Designing a minibinder against lysozyme

The target is lysozyme from unclassified Candidatus Accumulibacter.

Target sequence: MATDDQLHPNSLSVSESGLDLIKRFDRFLDAPQRQPSGQSLIGYRYVMRPADQDLIRMGEKDADLLLREALRCIEIYLNSSVRVELDQHEFDALASLVFDVGMGTFDRSDLRAMLNRGDKAGAAYALQHWVGPSSADVRPRRNAEATLFLRGHLSSE

Starting binder sequence: MTLEEILELFDEMYEFLGGPDSDSEEEKKYRIEKLDNILEYISPEYGLSEETREALKKYIEKKA

Computed backbone of the complex, before any changes:
């Protein structure tokens, strides 16, 4: 009884639309910036490690490479863990959400459970109302992500 | 992708899947089960050699 449950309907990569969305809300940092949490960030939300202590500047080219590495993890995760077929714009929206809230948080979420039972309308609502641990107002980002996620529904008319 | 690149990916994913109590035995088992599921996805998708698949299985077992 292991055949149909083992199918993975998605094999997507983040598109330029998804990258544009992520970069719109995660500003490029060319130098370390200490967060209230005590962490230091550089590039596109790259969390600096002790081995990175000599990293005082980062060019956008290197920041892009690190962002794409992080996105490869998220792509593989989504393709393996969302078991309903996604359109590209749905995938891009989810990738932006996962990048922002964290893979573990998303994996344990009601949103992922809704997706996997076929409830994309419920998932879009949950996405729009998702509040992360950030001190910043995330509503504009969640609205943009939900809009991207839903776009295919409106265009099919 | 080389075996070393995939092992680094799994290392990152193991850490990224961590929750607030990431050192508990329950959390470790959860993350290990997720990595097993991911291995089943990537093995046919990327055409992993038998040698690479076995190395990843040993890596996952070592996390237990």
């Amino acid at each position: 009884m292991a055949t149909d449950d083992q199918l993975h309907p998605n094999s997507l990569s983040v598109s330029e639309s998804g990258l544009d969305l992520i970069k719109r809300f995660d500003r490029f940092l060319d130098a370390p910036q200490r967060q209230p949490s005590g962490q230091s960030l550089i590039g596109y939300r790259y969390v600096m490690r002790p081995a990175d202590q000599d990293l005082i500047r980062m060019g956008e080219k290197d920041a892009d490479l690190l962002l794409r590495e992080a996105l490869r993890c998220i792509e593989i995760y989504l393709n393996s863990s969302v078991r309903v077929e996604l359109d590209q714009h749905e995938f891009d929206a989810l990738a932006s959400l996962v990048f922002d809230v964290g893979m573990g948080t998303f994996d344990r979420s009601d949103l992922r459970a809704m997706l996997n039972r076929g409830d994309k309308a419920g998932a879009a609502y949950a996405l729009q109302h998702w509040v992360g641990p950030s001190s910043a107002d995330v509503r504009p980002r969640r609205n943009a992500e939900a809009t991207l996620f839903l776009r295919g529904h409106l265009s099919s008319e | 992708m080389t075996l070393e690149e995939i092992l680094e990916l799994f290392d990152e994913m193991y850490e990224f899947l961590g929750g607030p109590d990431s050192d508990s035995e329950e959390e470790k088992k959860y993350r290990i089960e997720k990595l097993d599921n991911i291995l089943e996805y990537i093995s046919p998708e990327y055409g992993l050699s038998e040698e690479t698949r076995e190395a990843l299985k040993k890596y996952i077992e070592k996390k237990a």

All structures and binding effects here are computed, and experiments would be needed to confirm them.

1. Q: The starting binder is the first template, the design to beat. What happens on changing its Ala55 to Lys, at a helix 3 site with no lasting target contact?
A: The mutant is a better predicted binder and becomes the template. Lys55 makes no lasting contact either, so the interface does not explain the gain.

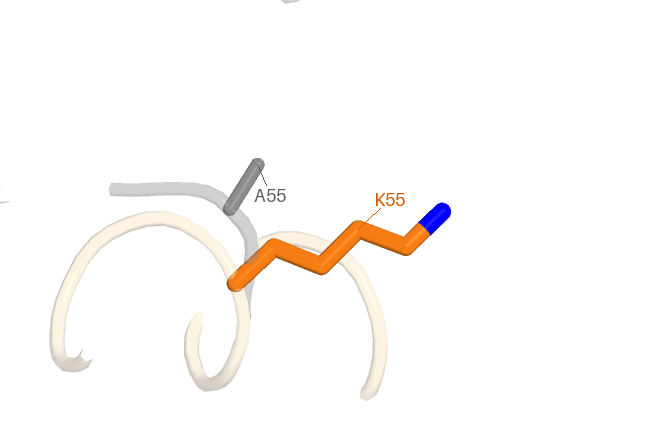
Ala55 to Lys, with the old side chain gray and the new one orange; target residues, blue in close-ups, are too distant to appear. Dashes in these pictures mark polar contacts in a single prediction; the text goes by what most predictions agree on, which may be fewer bonds.

2. Q: In binder helix 2, Lys34 packs against and forms a salt bridge with target Asp107, but lies near the like charge of target Arg112. How does Lys34 to Ile fare?
A: It is inferior by the score and is dropped. Ile34 touches target Tyr77 and Asp107. Binder Asn37 gains a hydrogen bond to target Arg83, while binder Leu17 leaves Asp107. Losing the salt bridge probably outweighs any relief from repulsion.

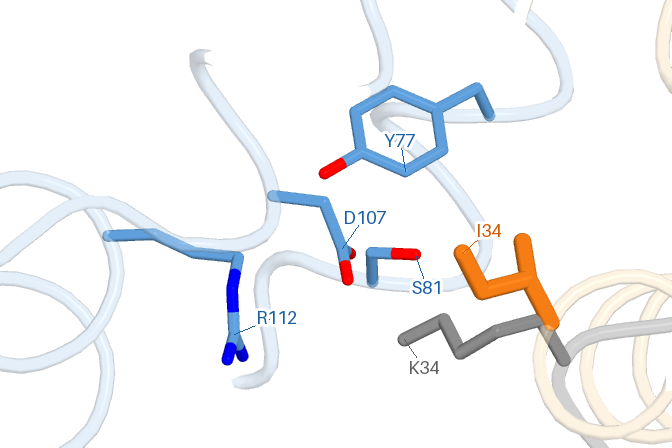
Lys34 to Ile, with target Tyr77, Ser81, Asp107 and Arg112.

3. Q: In binder helix 1, Leu9 touches target Cys73 and Ile76, while Phe16 touches target Cys73 and Met103 and shares a backbone hydrogen bond with target Gly104. What follows from Leu9 to Met plus Phe16 to Gln?
A: This is a far better predicted binder, and both changes enter the template. Met9 keeps Ile76, and Gln16 keeps Met103 and the backbone bond, but neither now packs against Cys73. More flexible side chains may fit this surface better, though the contacts do not explain so large a gain, and neither change can be credited alone.

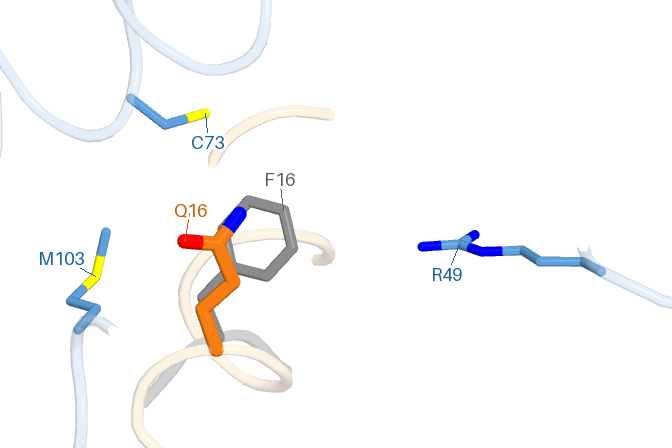
Phe16 to Gln, with target Arg49, Cys73 and Met103.

4. Q: Binder Leu17, in helix 1, rests against target Tyr77, Met103 and Asp107, and its backbone hydrogen-bonds to target Arg108. Binder Asn37, in helix 2, bonds to the backbone of target Ser80. What do Leu17 to His and Asn37 to His do?
A: Together they are predicted to be very harmful, so the template stands. The mutant cannot be placed reliably on the target, leaving its contacts unknown. One possibility is that a polar ring fits badly into leucine's largely hydrophobic site.

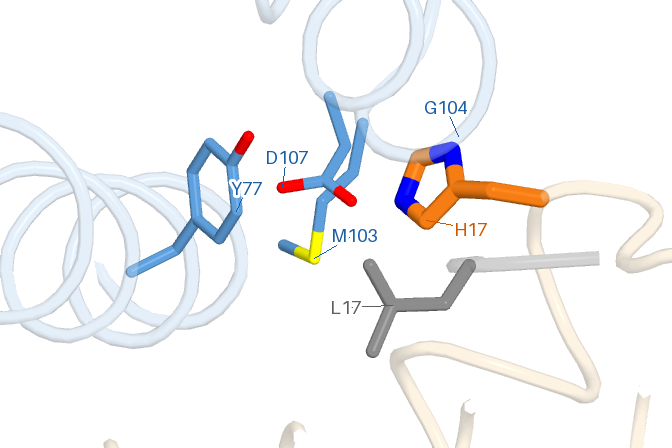
Leu17 to His, overlaid on the template's pose, with target Tyr77, Met103, Gly104 and Asp107.

5. Q: Met13, in binder helix 1, contacts target Cys73, Ile76, Tyr77 and Met103. Tyr30, in binder helix 2, hydrogen-bonds to target Asp107 and leans on target Arg108. What about Met13 to Leu with Tyr30 to Lys?
A: The mutant is far inferior by the score and is discarded. The binder shifts, with Leu13 on target Arg72, Cys73 and Ile76 and Lys30 lacking a stable partner. Binder Leu17 loses Asp107 and Arg108, and binder Tyr41 loses its bond to target Asn79. Branched leucine may lack methionine's reach, and Arg108 may repel lysine.

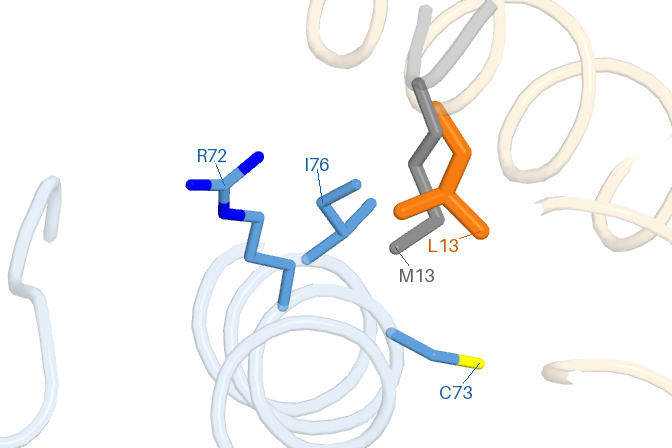
Met13 to Leu, with the old binder overlaid on the new pose beside target Arg72, Cys73 and Ile76.

6. Q: In binder helix 1, Phe10 has no stable target partner, while Gln16 meets target Met103 and Gly104. How do Phe10 to Leu and Gln16 to Arg perform?
A: They give a poorer predicted binder, and the template is unchanged. Arg16 retains both contacts and adds target Ala70, but binder Leu17 loses target Tyr77 and binder Asn37 loses its bond to target Ser80. The long arginine may unsettle the fit elsewhere.

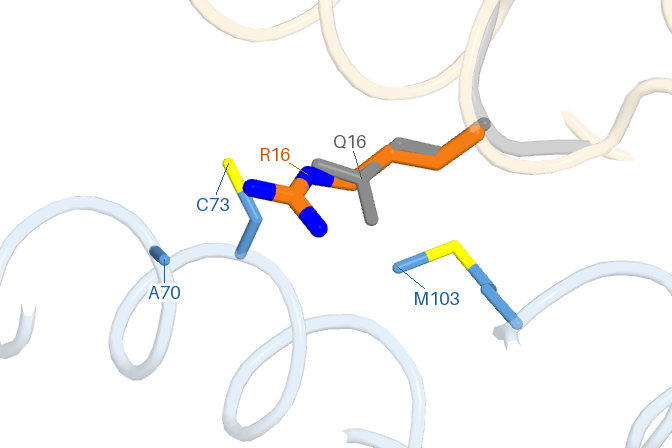
Gln16 to Arg, with target Ala70, Cys73 and Met103.

7. Q: Binder Leu17 sits on target Tyr77, Met103 and Asp107, and Glu45, in binder helix 2, hydrogen-bonds to target Ser11. What comes of Leu17 to Gln with Glu45 to Gln?
A: A much poorer predicted binder results, and it is set aside. Gln17 moves to target Gly102, and Gln45 only grazes Ser11. Binder Met1 and Met9 gain packing, but binder Met13 loses target Ile76, and binder Gln16 loses target Met103 and Gly104. This rearrangement suggests that leucine anchors helix 1.

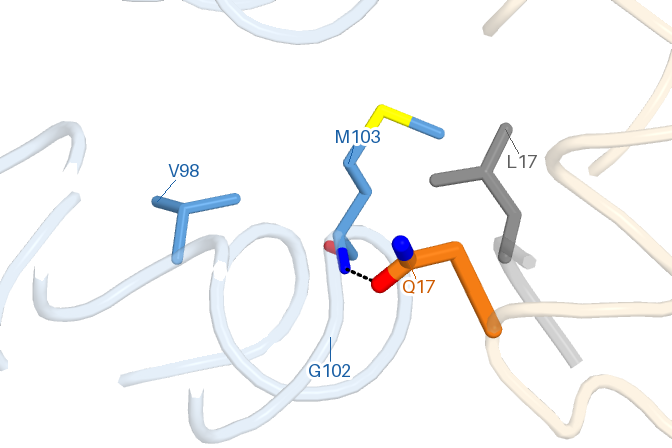
Leu17 to Gln, with the old binder overlaid on the new pose beside target Val98, Gly102 and Met103.

8. Q: Tyr41, in binder helix 2, lies against target His8, Ile76, Asn79 and Ser80, hydrogen-bonding to Asn79. What is the effect of Tyr41 to Glu?
A: The change is predicted to be very harmful and is rejected. Glu41 keeps only Ser80 and adds a salt bridge to target Arg83. In the binder, Lys34 gains contacts while Met13, Leu17 and Asn37 lose some. A charge pair apparently cannot replace the ring's broad packing and hydrogen bond.

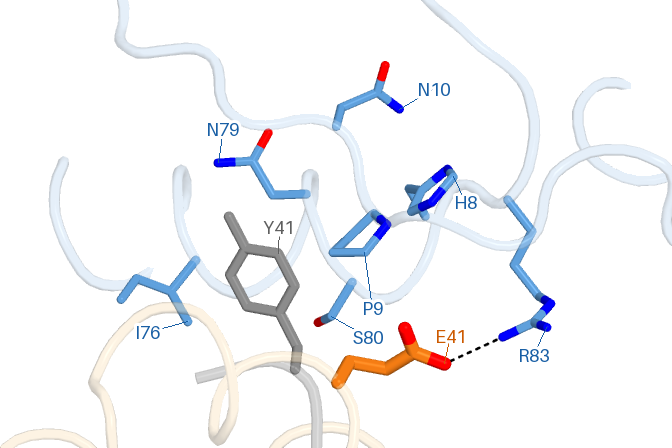
Tyr41 to Glu, with target residues including His8, Ile76, Asn79, Ser80 and Arg83.

9. Q: Binder Phe10 and Pro44 lack lasting target contacts, while Glu27, in helix 2 with Pro44, forms a salt bridge to target Arg108. What happens with Phe10 to Leu, Glu27 to Asp and Pro44 to Lys?
A: The mutant is superior by the score, and all three changes join the template. Leu10 still has no partner, Asp27 preserves the bridge, and Lys44 touches target Asp4 and pairs with target Asp5. Binder Tyr30 and Ile42 gain packing on target Asp107 and Ile76, respectively. Lysine's match to the acidic patch plausibly helps, although its effect is not isolated.

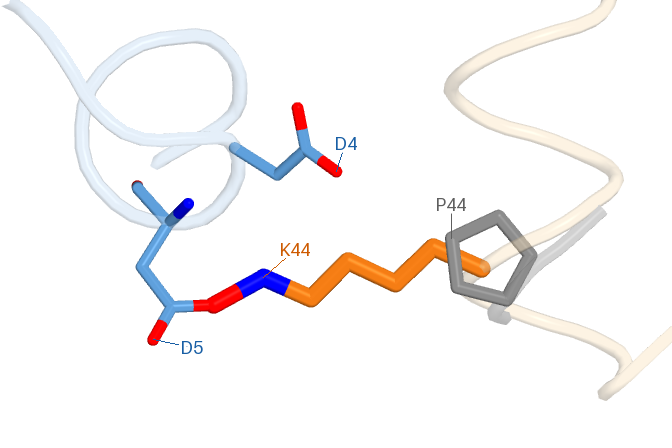
Pro44 to Lys, with target Asp4 and Asp5.

10. Q: Binder Asp27 now holds the salt bridge to target Arg108. How does Asp27 to Val compare?
A: It is a poorer predicted binder, so Asp27 stays. Val27 finds no stable partner, and binder Leu17 loses target Tyr77. Since both Glu and Asp form the bridge, negative charge seems to be what matters here.

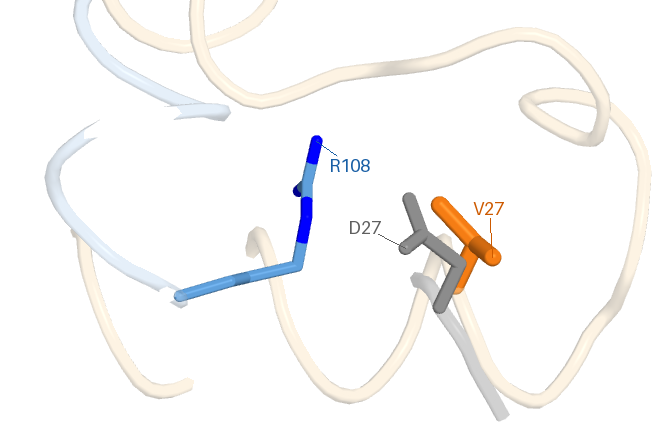
Asp27 to Val, with target Arg108.

11. Q: Binder Met13 now touches target Cys73, Ile76 and Met103, while binder Tyr41 covers target His8, Ile76, Asn79 and Ser80. What do Met13 to Leu and Tyr41 to Val yield?
A: The pair is predicted to be harmful and is not kept. Leu13 loses Ile76, and Val41 reaches only His8 and Ser80. Binder Lys34 gains a hydrogen bond to target Ser81, but binder Asn37 and Glu45 lose theirs to target Ser80 and Ser11. The shorter side chains probably leave Ile76 poorly covered.

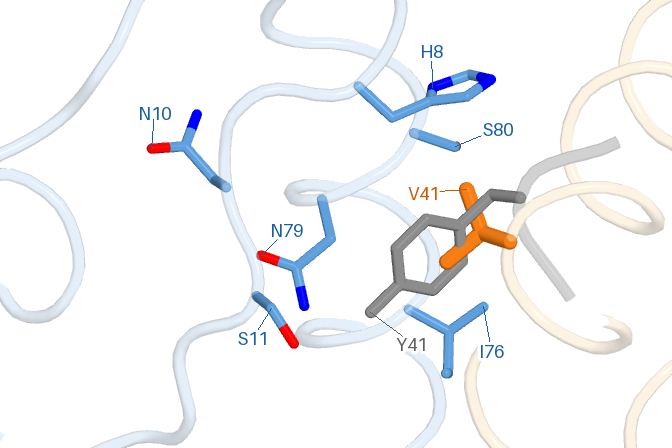
Tyr41 to Val, with target residues including His8, Ile76, Asn79 and Ser80.

12. Q: Binder Gln16 contacts target Met103 and Gly104, binder loop residue Gly18 brushes target Gly104 and Arg108, and binder Tyr41 bonds to target Asn79 amid its packing. What about Gln16 to Lys, Gly18 to Asn and Tyr41 to Met?
A: By the score this mutant is inferior, and the template remains. Lys16 and Asn18 reproduce the old contacts. Met41 packs against target His8, Ile76 and Ser80 but misses Asn79. Binder Met13 loses Met103, and the bonds of binder Lys34, Asn37 and Glu45 alter as in the previous mutant. Hydrophobic bulk alone may be insufficient at position 41.

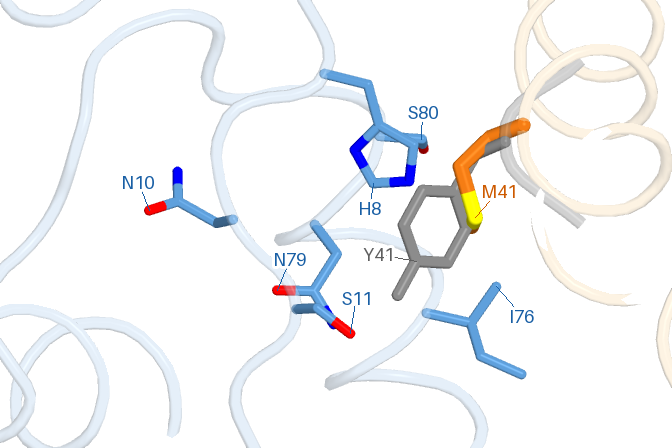
Tyr41 to Met, with target residues including His8, Ile76, Asn79 and Ser80.

13. Q: Binder Glu45 hydrogen-bonds to target Ser11. What does Glu45 to Asn do?
A: The change is predicted to be harmless but offers no clear gain, so the template keeps Glu45. Asn45 maintains the bond, and binder Tyr41 also bonds to Ser11. Negative charge appears unnecessary here.

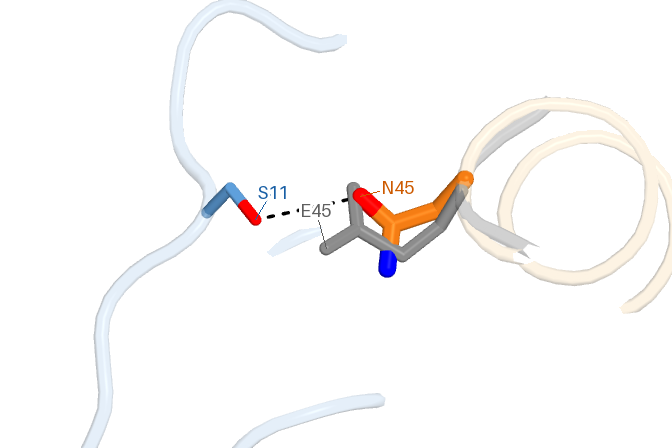
Glu45 to Asn, with target Ser11.

14. Q: In binder helix 2, Ile42 rests on target Ile76, and Glu45 bonds to target Ser11. How do Ile42 to Leu and Glu45 to Lys fare?
A: The mutant is about level by the score and is not adopted. Leu42 still meets Ile76, while Lys45 hardly reaches Ser11. This suggests that either aliphatic side chain serves and that the Ser11 bond contributes little.

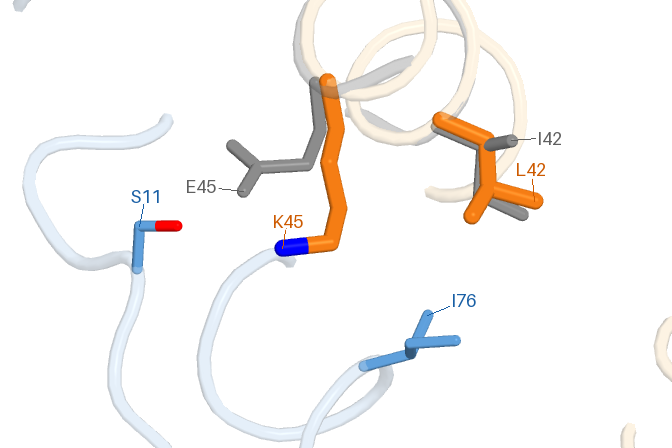
Ile42 to Leu and Glu45 to Lys, with target Ser11 and Ile76.

15. Q: Binder Met9 now lies against target Cys73 and Ile76, and Arg31, in binder helix 2, skims target Arg108. What follows from Met9 to Glu with Arg31 to Thr?
A: The result is a poorer predicted binder, and neither change is retained. Both new residues keep the old contacts, but binder Leu17 loses target Tyr77 and binder Asp27 loses its bridge to Arg108. Placing a charge against hydrophobic Ile76 may also be costly.

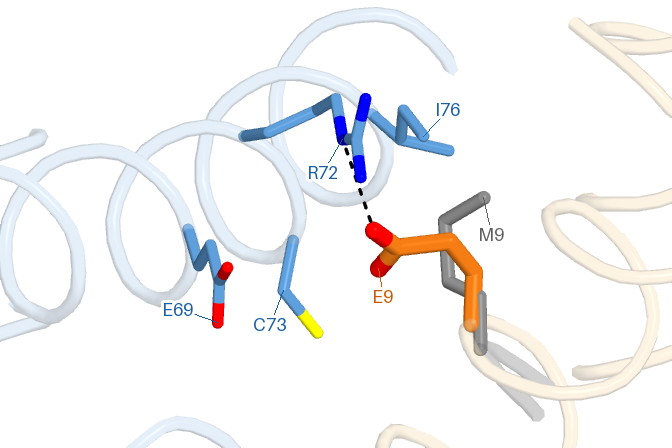
Met9 to Glu, with target Glu69, Arg72, Cys73 and Ile76.

16. Q: Glu5, in binder helix 1, has no lasting target contact. What is the effect of Glu5 to Tyr?
A: The mutant is a roughly equal predicted binder, and the template stays. Tyr5 only brushes target Glu69 and Arg72, probably too lightly to matter.

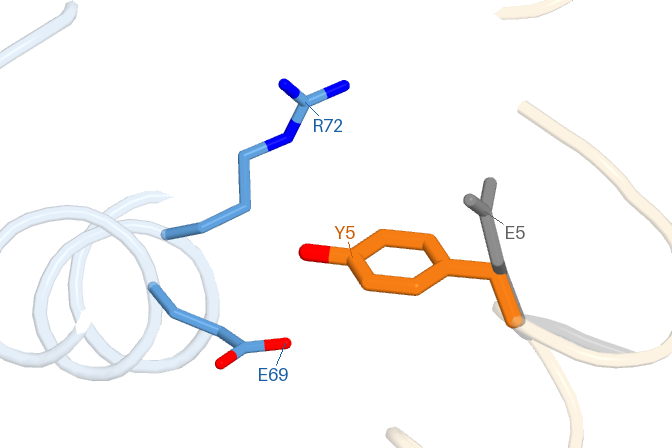
Glu5 to Tyr, with target Glu69 and Arg72.

The best design is mutant 9, a far better predicted binder than the start, with a confidently modelled interface. It carries Leu9 to Met, Phe10 to Leu, Phe16 to Gln, Glu27 to Asp, Pro44 to Lys and Ala55 to Lys.

Final binder sequence: MTLEEILEMLDEMYEQLGGPDSDSEEDKKYRIEKLDNILEYISKEYGLSEETREKLKKYIEKKA

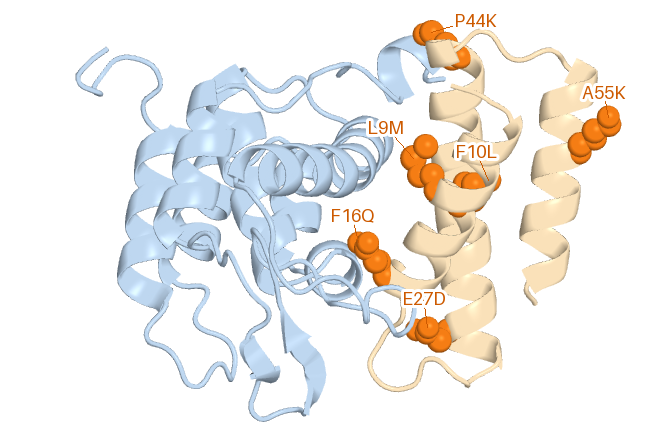
The final complex, with the target pale blue, the binder pale orange and side chains that differ from the start as orange spheres.

The predictions favor a hydrophobic face on binder helix 1, with Met9, Met13 and Leu17 covering target Cys73, Ile76, Tyr77 and Met103, and binder Gln16 alongside, its backbone bonded to target Gly104. On binder helix 2 they favor Tyr41, for ring packing and a hydrogen bond to target Asn79, with an aliphatic neighbor at 42. Complementary charges surround this core: an acid at binder position 27 for target Arg108, and lysines at 34 and probably 44 for target Asp107 and Asp5. Binder Tyr30 and Asn37 add hydrogen bonds, while positions 5 and 45 appear tolerant.

The clearest predicted liabilities in the binder are glutamate at 41 and loss of the charge at 27 or 34. Mutants with several changes also argue, less directly, against polar residues at 17, an acid at 9, leucine at 13, basic residues at 16 or 30, and nonaromatic replacements for Tyr41.